Student: The target is chorismate mutase from Rhodospirillaceae: MTRPNTVSSYPAAKTARRCADMSEIRTEIDRLDRLIVPLLAERLNYVGQAAAYKPNRAEVVVHWRIEDVVTKVRALAVTENADPDTVERIYRGLIDASIAWEGRNYDRTRNDHR

The starting antibody Fv is: VH: QVQLQESGPGLVKPSETLSLTCTVSGGSISSEDYGWGWIRQPPGKGLEWIGSIYHDGRTFYNPSLKSRVTISVDTSKNQFSLKMNSMTAADTAVYYCARLGFVPSDSYPFYASEYFDYWGQGTLVTVSS VL: QSALTQPPSVSGAPGQRVAISCTGSSAIFEVIGSFHWYQQLPRTAPKLLIYGNNKRPSGVPDRFSGSQSGTSASLVITGLQPEDEADYFCQSDYISYSPYVFGTGTKVTVL

Co-folded model of the target and the binder:
């Protein structure tokens, strides 16, 4: 199942195999989702732990620090033979959801100390 | 009290590069408490952020303009500058420099909400064919 | 990509109350920062009026007040004065995306 294609704009990722049919594709995606979700849960836990701390000006995240994260994940995407524009778009959504989660945890922690 | 003043040419030919300088007085451009930005306003229209620069030289640009904008700082002169390549008639506007302040966001207090607390008086830049 | 929508104009008689809305697009982004407001008198530069939703810089009268609810904000002027006739712009940031977005602007007319 290997045939070079000059119209391929997306080289294969370093670790992906070629699949023979949609059933194999779905199986590989399901396997990856079982790996990804625990990592997201762990990442969200660390984001949520910030809710126990009182913010101050010296520790407030200015926007350029978010752009540093985006720069790092774009470089990782290139290293992994993935489209960095696509990876950035996914990661900005992840950051947005994570900040919303962090805000809810901050409110809960503040109210619990009452 | 901090004051900001724009300087540069008021007339630029199409396809050429705009170069503006903002001189800061009454405060230090190197202060870790502030950033510095450029905003423009086409005649009779709204405000558009162009880009910003922070005390450590990190820059940050409006994605729609990023390919043709450069902002730099000269700490020895207490100035920051804007260069914008490939000017067109659509770039005719009043150009403002401003100081960028930070406050914890009410809803997301670990993240800054960022605002422009002092503005220069503005300089009109006309792109004339 | 993202915009803050304001009514093009509002009007009121001297002494009255006016309110200006500022509505963010919620279609793509969940997280928006606090809102800031600028007053622009005719042929002048914008001037900071309200920052951090509801904080007034020194010299801004307490008849100006602001608030945020979700992705929307409101500026309220009570006791409207003739000198309040100006353009008013909101501004915020989508923390995870484009940081600084200005509202479309509202002209306040004092009748």
């Amino acid at each position: 199942m290997t045939r070079p294609n000059t119209v391929s704009s997306y080289p294969a990722a370093k670790t992906a195999r070629r699949c023979a049919d949609m059933s194999e594709i779905r199986t590989e995606i399901d396997r990856l989702d079982r790996l990804i979700v625990p990592l997201l849960a762990e990442r969200l836990n660390y984001v949520g732990q910030a809710a126990a701390y009182k913010p101050n000006r010296a520790e407030v995240v200015v926007h350029w620090r978010i752009e540093d994260v985006v720069t790092k994940v774009r470089a990782l995407a290139v290293t992994e033979n993935a489209d960095p524009d696509t990876v950035e778009r996914i990661y900005r959504g992840l950051i947005d959801a994570s900040i919303a989660w962090e805000g809810r945890n901050y409110d809960r922690t503040r109210n619990d100390h009452r | 009290q901090v004051q900001l003043q724009e300087s540069g040419p008021g007339l630029v030919k199409p396809s050429e590069t705009l170069s503006l300088t903002c001189t800061v007085s009454g405060g230090s451009i190197s202060s870790e408490d502030y950033g510095w930005g450029w905003i423009r306003q086409p005649p009779g229209k709204g405000l558009e952020w162009i880009g910003s620069i922070y005390h450590d030289g990190r820059t940050f640009y409006n994605p729609s303009l990023k390919s043709r904008v450069t902002i730099s700082v000269d700490t020895s002169k207490n100035q920051f500058s804007l260069k914008m390549n490939s000017m067109t008639a659509a770039d005719t506007a009043v150009y403002y420099c401003a100081r960028l302040g930070f406050v914890p966001s009410d809803s997301y207090p670990f993240y800054a909400s960022e605002y422009f607390d002092y503005w220069g008086q503005g300089t009109l830049v006309t792109v004339s064919s | 990509q993202s915009a803050l929508t304001q009514p093009p104009s509002v009007s009121g008689a001297p002494g009255q109350r006016v309110a200006i809305s500022c509505t963010g697009s919620s279609a793509i982004f969940e997280v928006i920062g606090s809102f800031h407001w600028y007053q622009q008198l005719p042929r002048t530069a914008p001037k900071l009026l309200i920052y951090g939703n509801n904080k007034r810089p020194s010299g801004v009268p307490d008849r100006f007040s602001g608030s945020q609810s979700g992705t929307s904000a409101s500026l309220v002027i009570t006791g409207l004065q003739p000198e309040d006739e100006a353009d008013y712009f909101c501004q915020s940031d989508y923390i995870s995306y484009s940081p600084y977005v200005f509202g479309t602007g509202t002209k306040v007319t004092v009748l």

Tutor: Every structure and binding verdict here comes from computation rather than measurement.

Student: The first round puts glycine in place of H:Pro109 and threonine in place of L:Ser96, numbering sequentially along the heavy (H:) and light (L:) chains. The CDR-H3 proline rests on target Tyr106, while the CDR-L3 serine contacts target Arg92, Ile95 and Asp96. What happens?

Tutor: The pair gives a predicted loss. Threonine keeps those neighbors, but glycine only grazes Tyr106, and H:Tyr111 loses its hydrogen bond to target Glu102. Removing proline may loosen the loop, though neither mutation can be blamed alone.

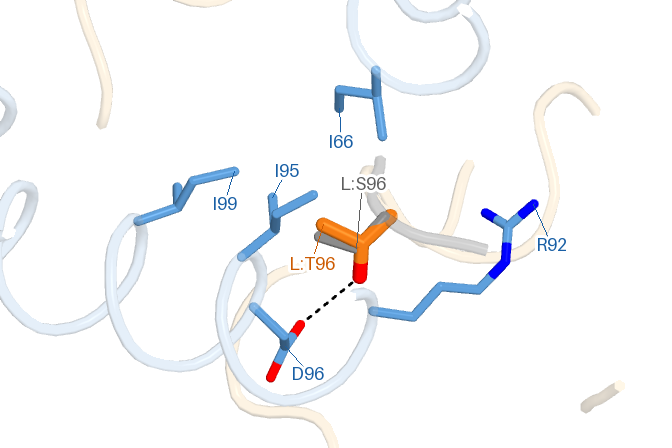
Threonine in place of L:Ser96 near Arg92, Ile95 and Asp96, with the old side chain gray, the new one orange and target residues blue. The close-ups each come from a single predicted structure, whose polar contacts are dashed; some don't hold up in repeat predictions, and the text doesn't count them.

Student: What about serine in place of L:Gly33, a CDR-L1 residue with no steady target contact?

Tutor: This is expected to be a stronger binder, and it becomes the running best. Serine makes no steady contact either, but H:Glu114 now packs against target Val62, and L:Ser96 adds a hydrogen bond to the target's Arg92 backbone. The benefit may be indirect, since serine restricts the backbone more than glycine does.

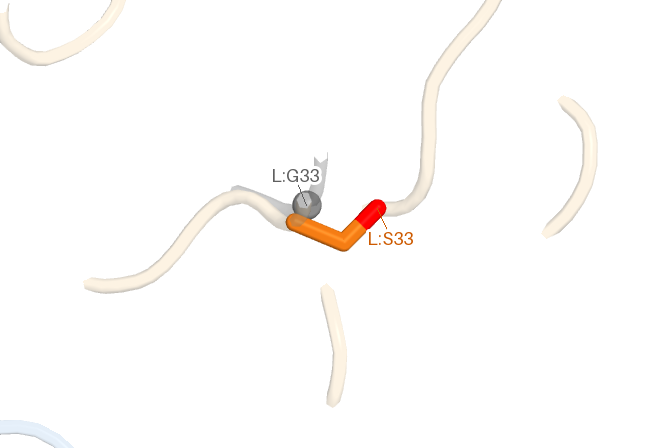
Serine in place of L:Gly33, with no target residue close enough to draw.

Student: H:Tyr108 in CDR-H3 lies against target Ile99 and Gly103. How does phenylalanine fare there?

Tutor: Predicted binding is about level, so tyrosine stays. Phenylalanine keeps both contacts, suggesting that this nonpolar patch has little use for the hydroxyl.

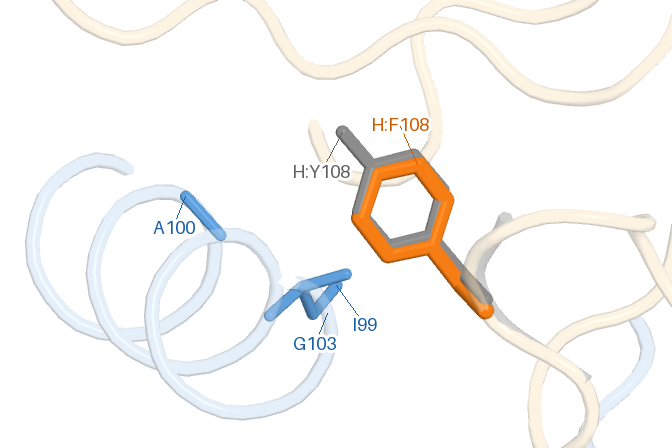
Phenylalanine in place of H:Tyr108, beside target Ile99, Ala100 and Gly103.

Student: And asparagine in place of H:Asp33? This CDR-H1 aspartate holds target Arg57 through a salt bridge and a backbone hydrogen bond.

Tutor: The result is a predicted loss. Asparagine has no steady contact, and H:Phe102 loses its packing on target Arg57 and Val60. The negative charge probably helps position the arginine in this design, which a neutral amide would do less well.

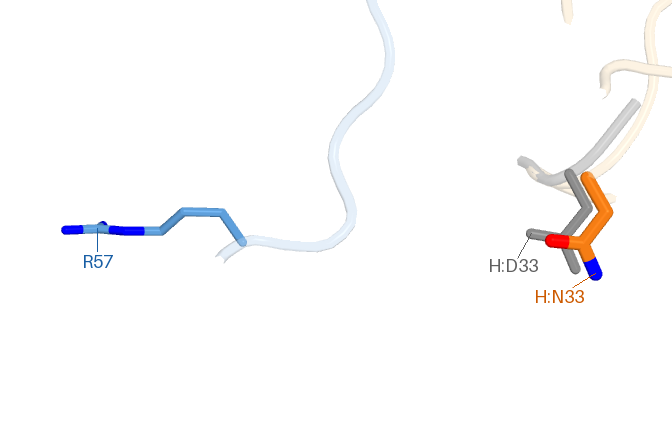
Asparagine in place of H:Asp33, with target Arg57.

Student: H:Gly101 in CDR-H3 has no steady contact. What does tryptophan in its place do?

Tutor: It brings a predicted gain and joins L:Ser33 in the running best. The ring packs on target Arg57, and H:Pro104 gains contact with target Val60, although H:Asp33 lets go of the arginine. Aromatic faces suit arginine's flat, charged end, which may more than repay the lost salt bridge.

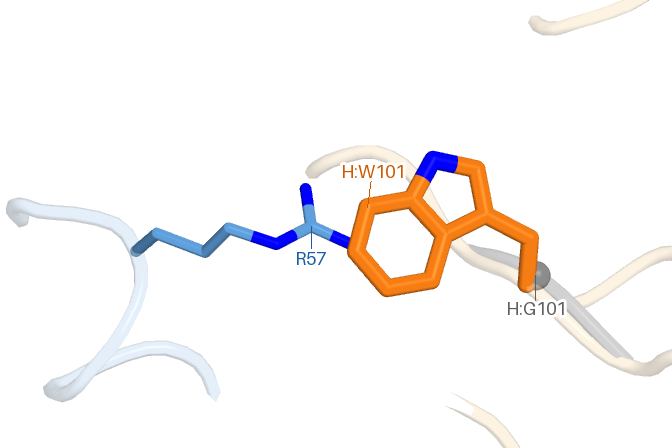
Tryptophan in place of H:Gly101, with target Arg57.

Student: Next comes lysine in place of H:Ala112, which packs on target Val62 and hydrogen-bonds to Val61, backbone to backbone.

Tutor: Here the predicted loss is large, and no reliable bound arrangement emerges, so there are no new contacts to describe. Paired backbones sit close together, and a long, charged side chain plausibly fits poorly beside those valines.

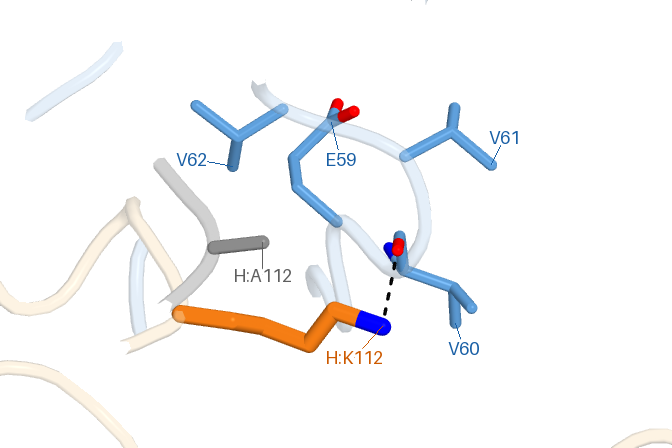
Lysine in place of H:Ala112, with target Glu59, Val60, Val61 and Val62.

Student: How about asparagine in place of L:Tyr97, the CDR-L3 ring against target Arg92 and Asp96?

Tutor: There is no clear predicted change, and the running best stands. Asparagine merely brushes Arg92, so the ring's packing apparently contributes little. A visible contact need not be an important one.

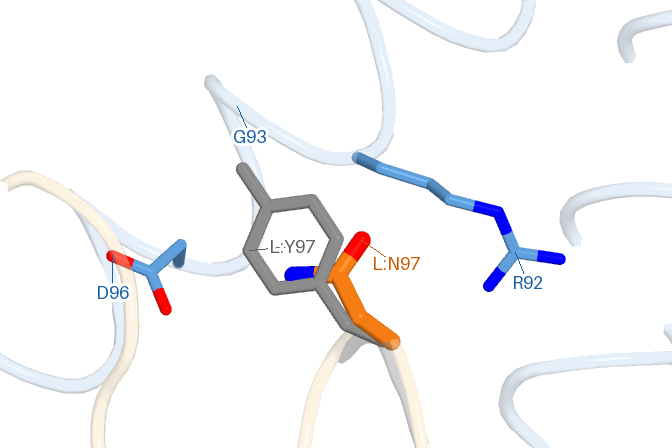
Asparagine in place of L:Tyr97, near target Arg92, Gly93 and Asp96.

Student: Now take lysine in place of H:Arg58, with leucine in place of H:Glu114. The CDR-H2 arginine packs on target Trp64 and forms a salt bridge with Asp68, while the glutamate hydrogen-bonds to the target's His63 backbone.

Tutor: That design is expected to be a weaker binder. Lysine preserves the salt bridge but loses Trp64, perhaps for want of arginine's flat end. Leucine's side chain cannot hydrogen-bond and hardly reaches Val62 or His63. Either mutation could be responsible.

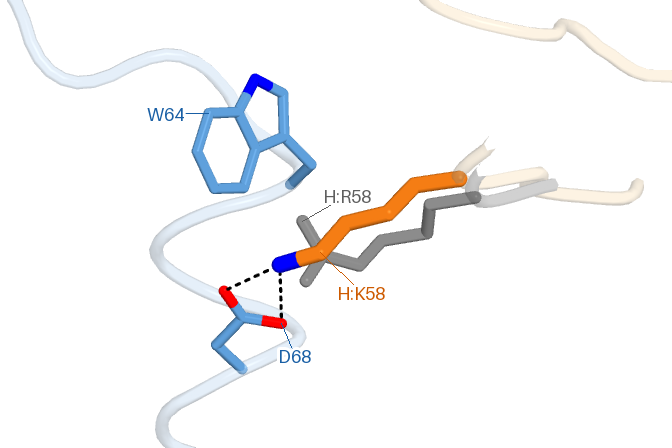
Lysine in place of H:Arg58, with target Trp64 and Asp68.

Student: H:Phe102 covers target Arg57, Val60 and Val62, and its backbone hydrogen-bonds to Arg57. What follows from isoleucine in its place?

Tutor: A large predicted loss. The backbone bond survives and H:Asp33 regains its salt bridge, but the side-chain packing disappears. Being hydrophobic is apparently not enough, as spanning the arginine and the valines seems to take a broad ring.

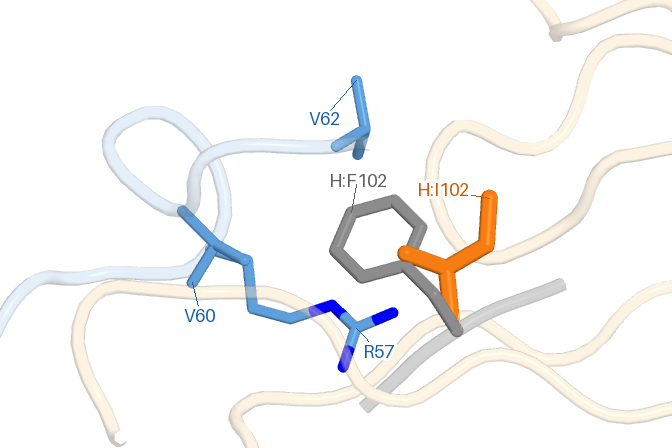
Isoleucine in place of H:Phe102, with target Arg57, Val60 and Val62.

Student: What about valine in place of H:Tyr111, which packs on target Val61 and Ile99?

Tutor: This is expected to be a much weaker binder. Valine keeps Ile99 but loses Val61, and L:Val31 loses a backbone hydrogen bond to target Asp96. Tyrosine probably bridges the target's loop and helix, a gap too wide for valine.

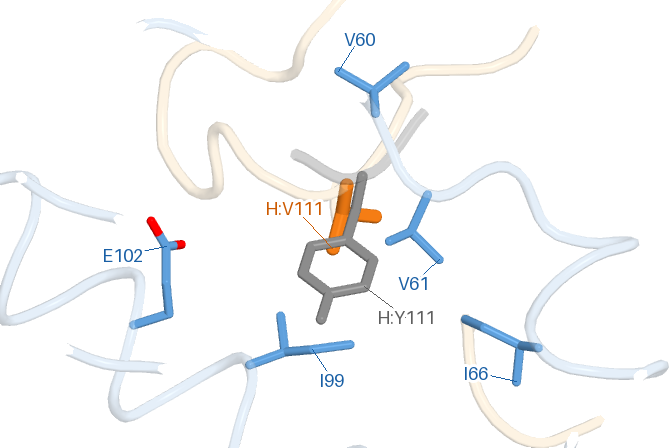
Valine in place of H:Tyr111, with target Val60, Val61, Ile66, Ile99 and Glu102.

Student: Suppose valine in place of H:Tyr111 comes with threonine in place of L:Tyr97, changing the ring on target Val61 and Ile99 and the one on Arg92 and Asp96.

Tutor: Together they give a predicted loss. Valine again holds only Ile99, threonine scarcely meets Asp96, and L:Phe29, L:Glu30 and L:Val31 each lose a contact with Asp96. The drop is smaller than with valine alone, which the contacts don't explain.

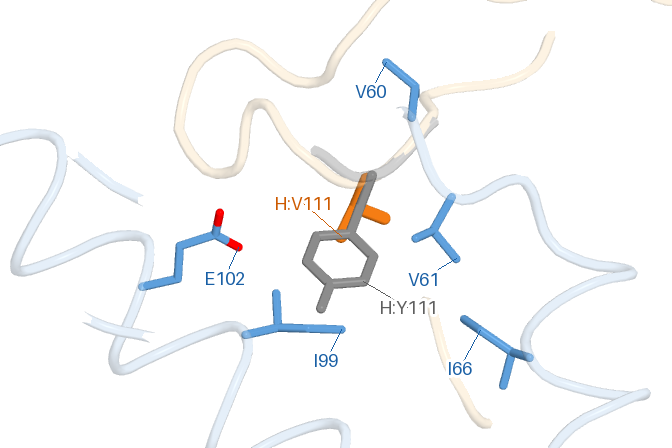
Valine in place of H:Tyr111 in the double mutant, with target Val60, Val61, Ile66, Ile99 and Glu102.

Student: H:Phe110 sits against target Ala50, Tyr53 and Pro55 and pairs its backbone with Val61. How does tyrosine compare?

Tutor: The prediction is essentially unchanged, so phenylalanine remains. Tyrosine retains all of that and also touches target Glu59. There seems to be room for a hydroxyl, but no reward for it.

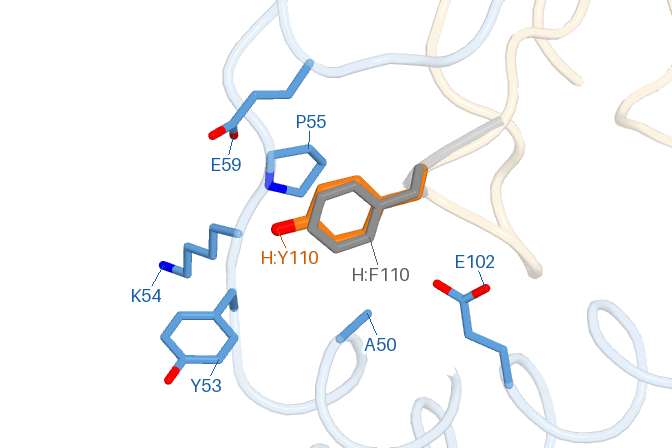
Tyrosine in place of H:Phe110, with target Ala50, Tyr53, Pro55 and Glu59.

Student: Consider leucine in place of H:Phe60, with alanine in place of L:Ser96. The CDR-H2 phenylalanine touches target His63 and Glu67. The serine packs on target Ile95 and Asp96 and hydrogen-bonds to Arg92 through both backbone and hydroxyl.

Tutor: The pair earns a predicted gain, and both mutations enter the running best. Leucine keeps Glu67 and trades His63 for Trp64. Alanine gives up the hydroxyl's bond but keeps the backbone bond and the packing. Leucine may fit well against the tryptophan, or alanine may suit nonpolar Ile95, but the credit cannot be divided.

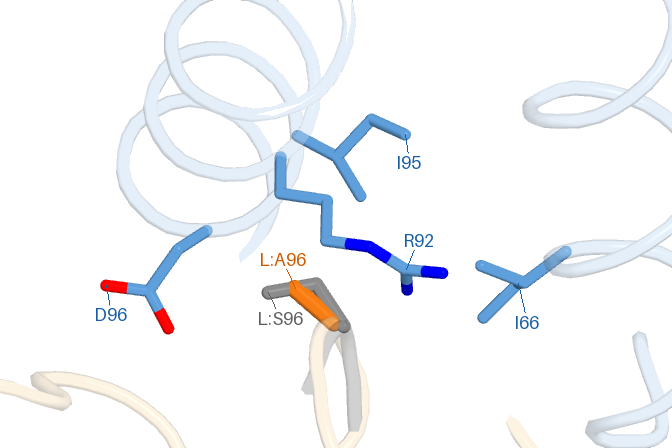
Alanine in place of L:Ser96, with target Ile66, Arg92, Ile95 and Asp96.

Student: What of aspartate in place of H:Phe102, plus asparagine in place of H:Tyr111? The first ring lies on target Arg57, Val60 and Val62, the second on Val61 and Ile99.

Tutor: The design is expected to be a weaker binder. Aspartate forms a salt bridge with Arg57 but leaves the valines, and asparagine retains only Ile99. The charge pair probably cannot replace the lost packing, though the mutations' separate effects are unknown.

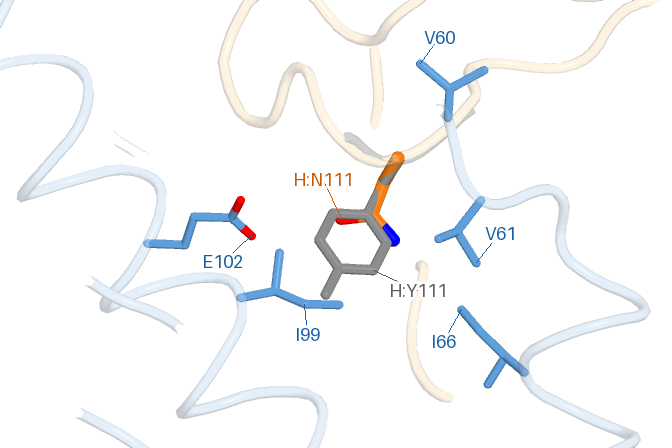
Asparagine in place of H:Tyr111, with target Val60, Val61, Ile66, Ile99 and Glu102.

Student: And glycine in place of H:Tyr111, the residue spanning target Val61 and Ile99?

Tutor: That produces a large predicted loss. Glycine only skims Val60 and Val61, and neighboring H:Phe110 loses target Tyr53. As with valine and asparagine, the likely trouble is too little side chain to fill the space, perhaps worsened here by a floppier backbone.

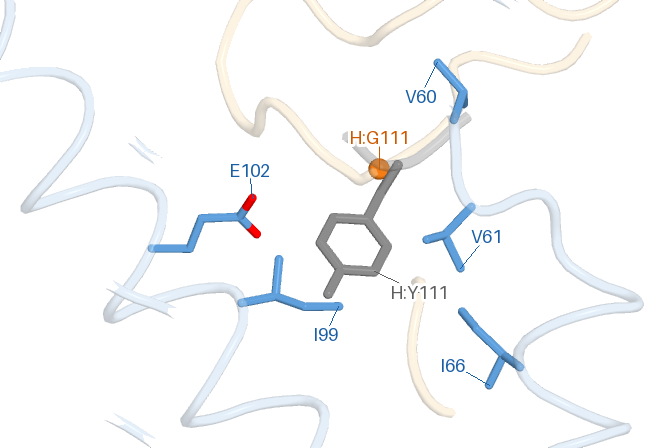
Glycine in place of H:Tyr111, with target Val60, Val61, Ile66, Ile99 and Glu102.

Student: Which design is best overall?

Tutor: The one carrying L:Ser33, H:Trp101, H:Leu60 and L:Ala96. It is expected to be a much stronger binder than the start, and its interface is confidently modelled. Its sequence is: VH: QVQLQESGPGLVKPSETLSLTCTVSGGSISSEDYGWGWIRQPPGKGLEWIGSIYHDGRTLYNPSLKSRVTISVDTSKNQFSLKMNSMTAADTAVYYCARLWFVPSDSYPFYASEYFDYWGQGTLVTVSS VL: QSALTQPPSVSGAPGQRVAISCTGSSAIFEVISSFHWYQQLPRTAPKLLIYGNNKRPSGVPDRFSGSQSGTSASLVITGLQPEDEADYFCQSDYIAYSPYVFGTGTKVTVL

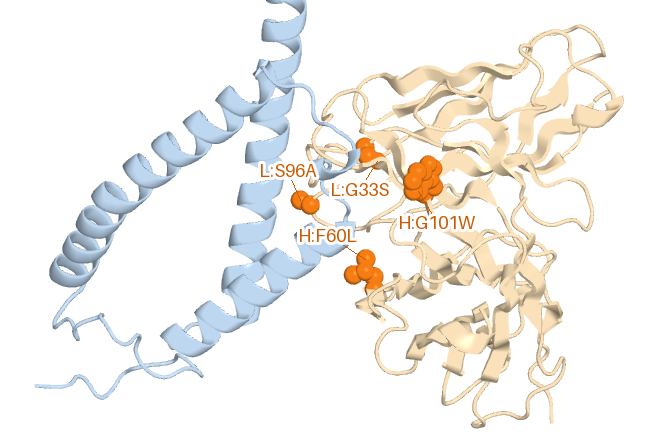
The final complex, with the target pale blue, the binder pale orange and side chains that differ from the start as orange spheres.

Student: So what does this target want from a binder?

Tutor: The predictions favor an aromatic CDR-H3, with tryptophan at H:101 against target Arg57, phenylalanine at H:102 over Arg57, Val60 and Val62, and tyrosine at H:111 between Val61 and Ile99. H:108 and H:110 accept either phenylalanine or tyrosine. Alanine suits H:112, whose backbone pairs with Val61.

Around that core, they favor serine at L:33, and leucine at H:60 together with alanine at L:96. They support keeping H:Arg58 against target Trp64 and Asp68, H:Glu114 by His63, and H:Pro109 on Tyr106, though those were changed only in paired mutations. L:97 tolerates a smaller, polar residue.

They argue against shrinking the rings at H:102 or H:111 and against lysine at H:112. Neutralizing H:Asp33 is also disfavored, at least before H:Trp101 is present.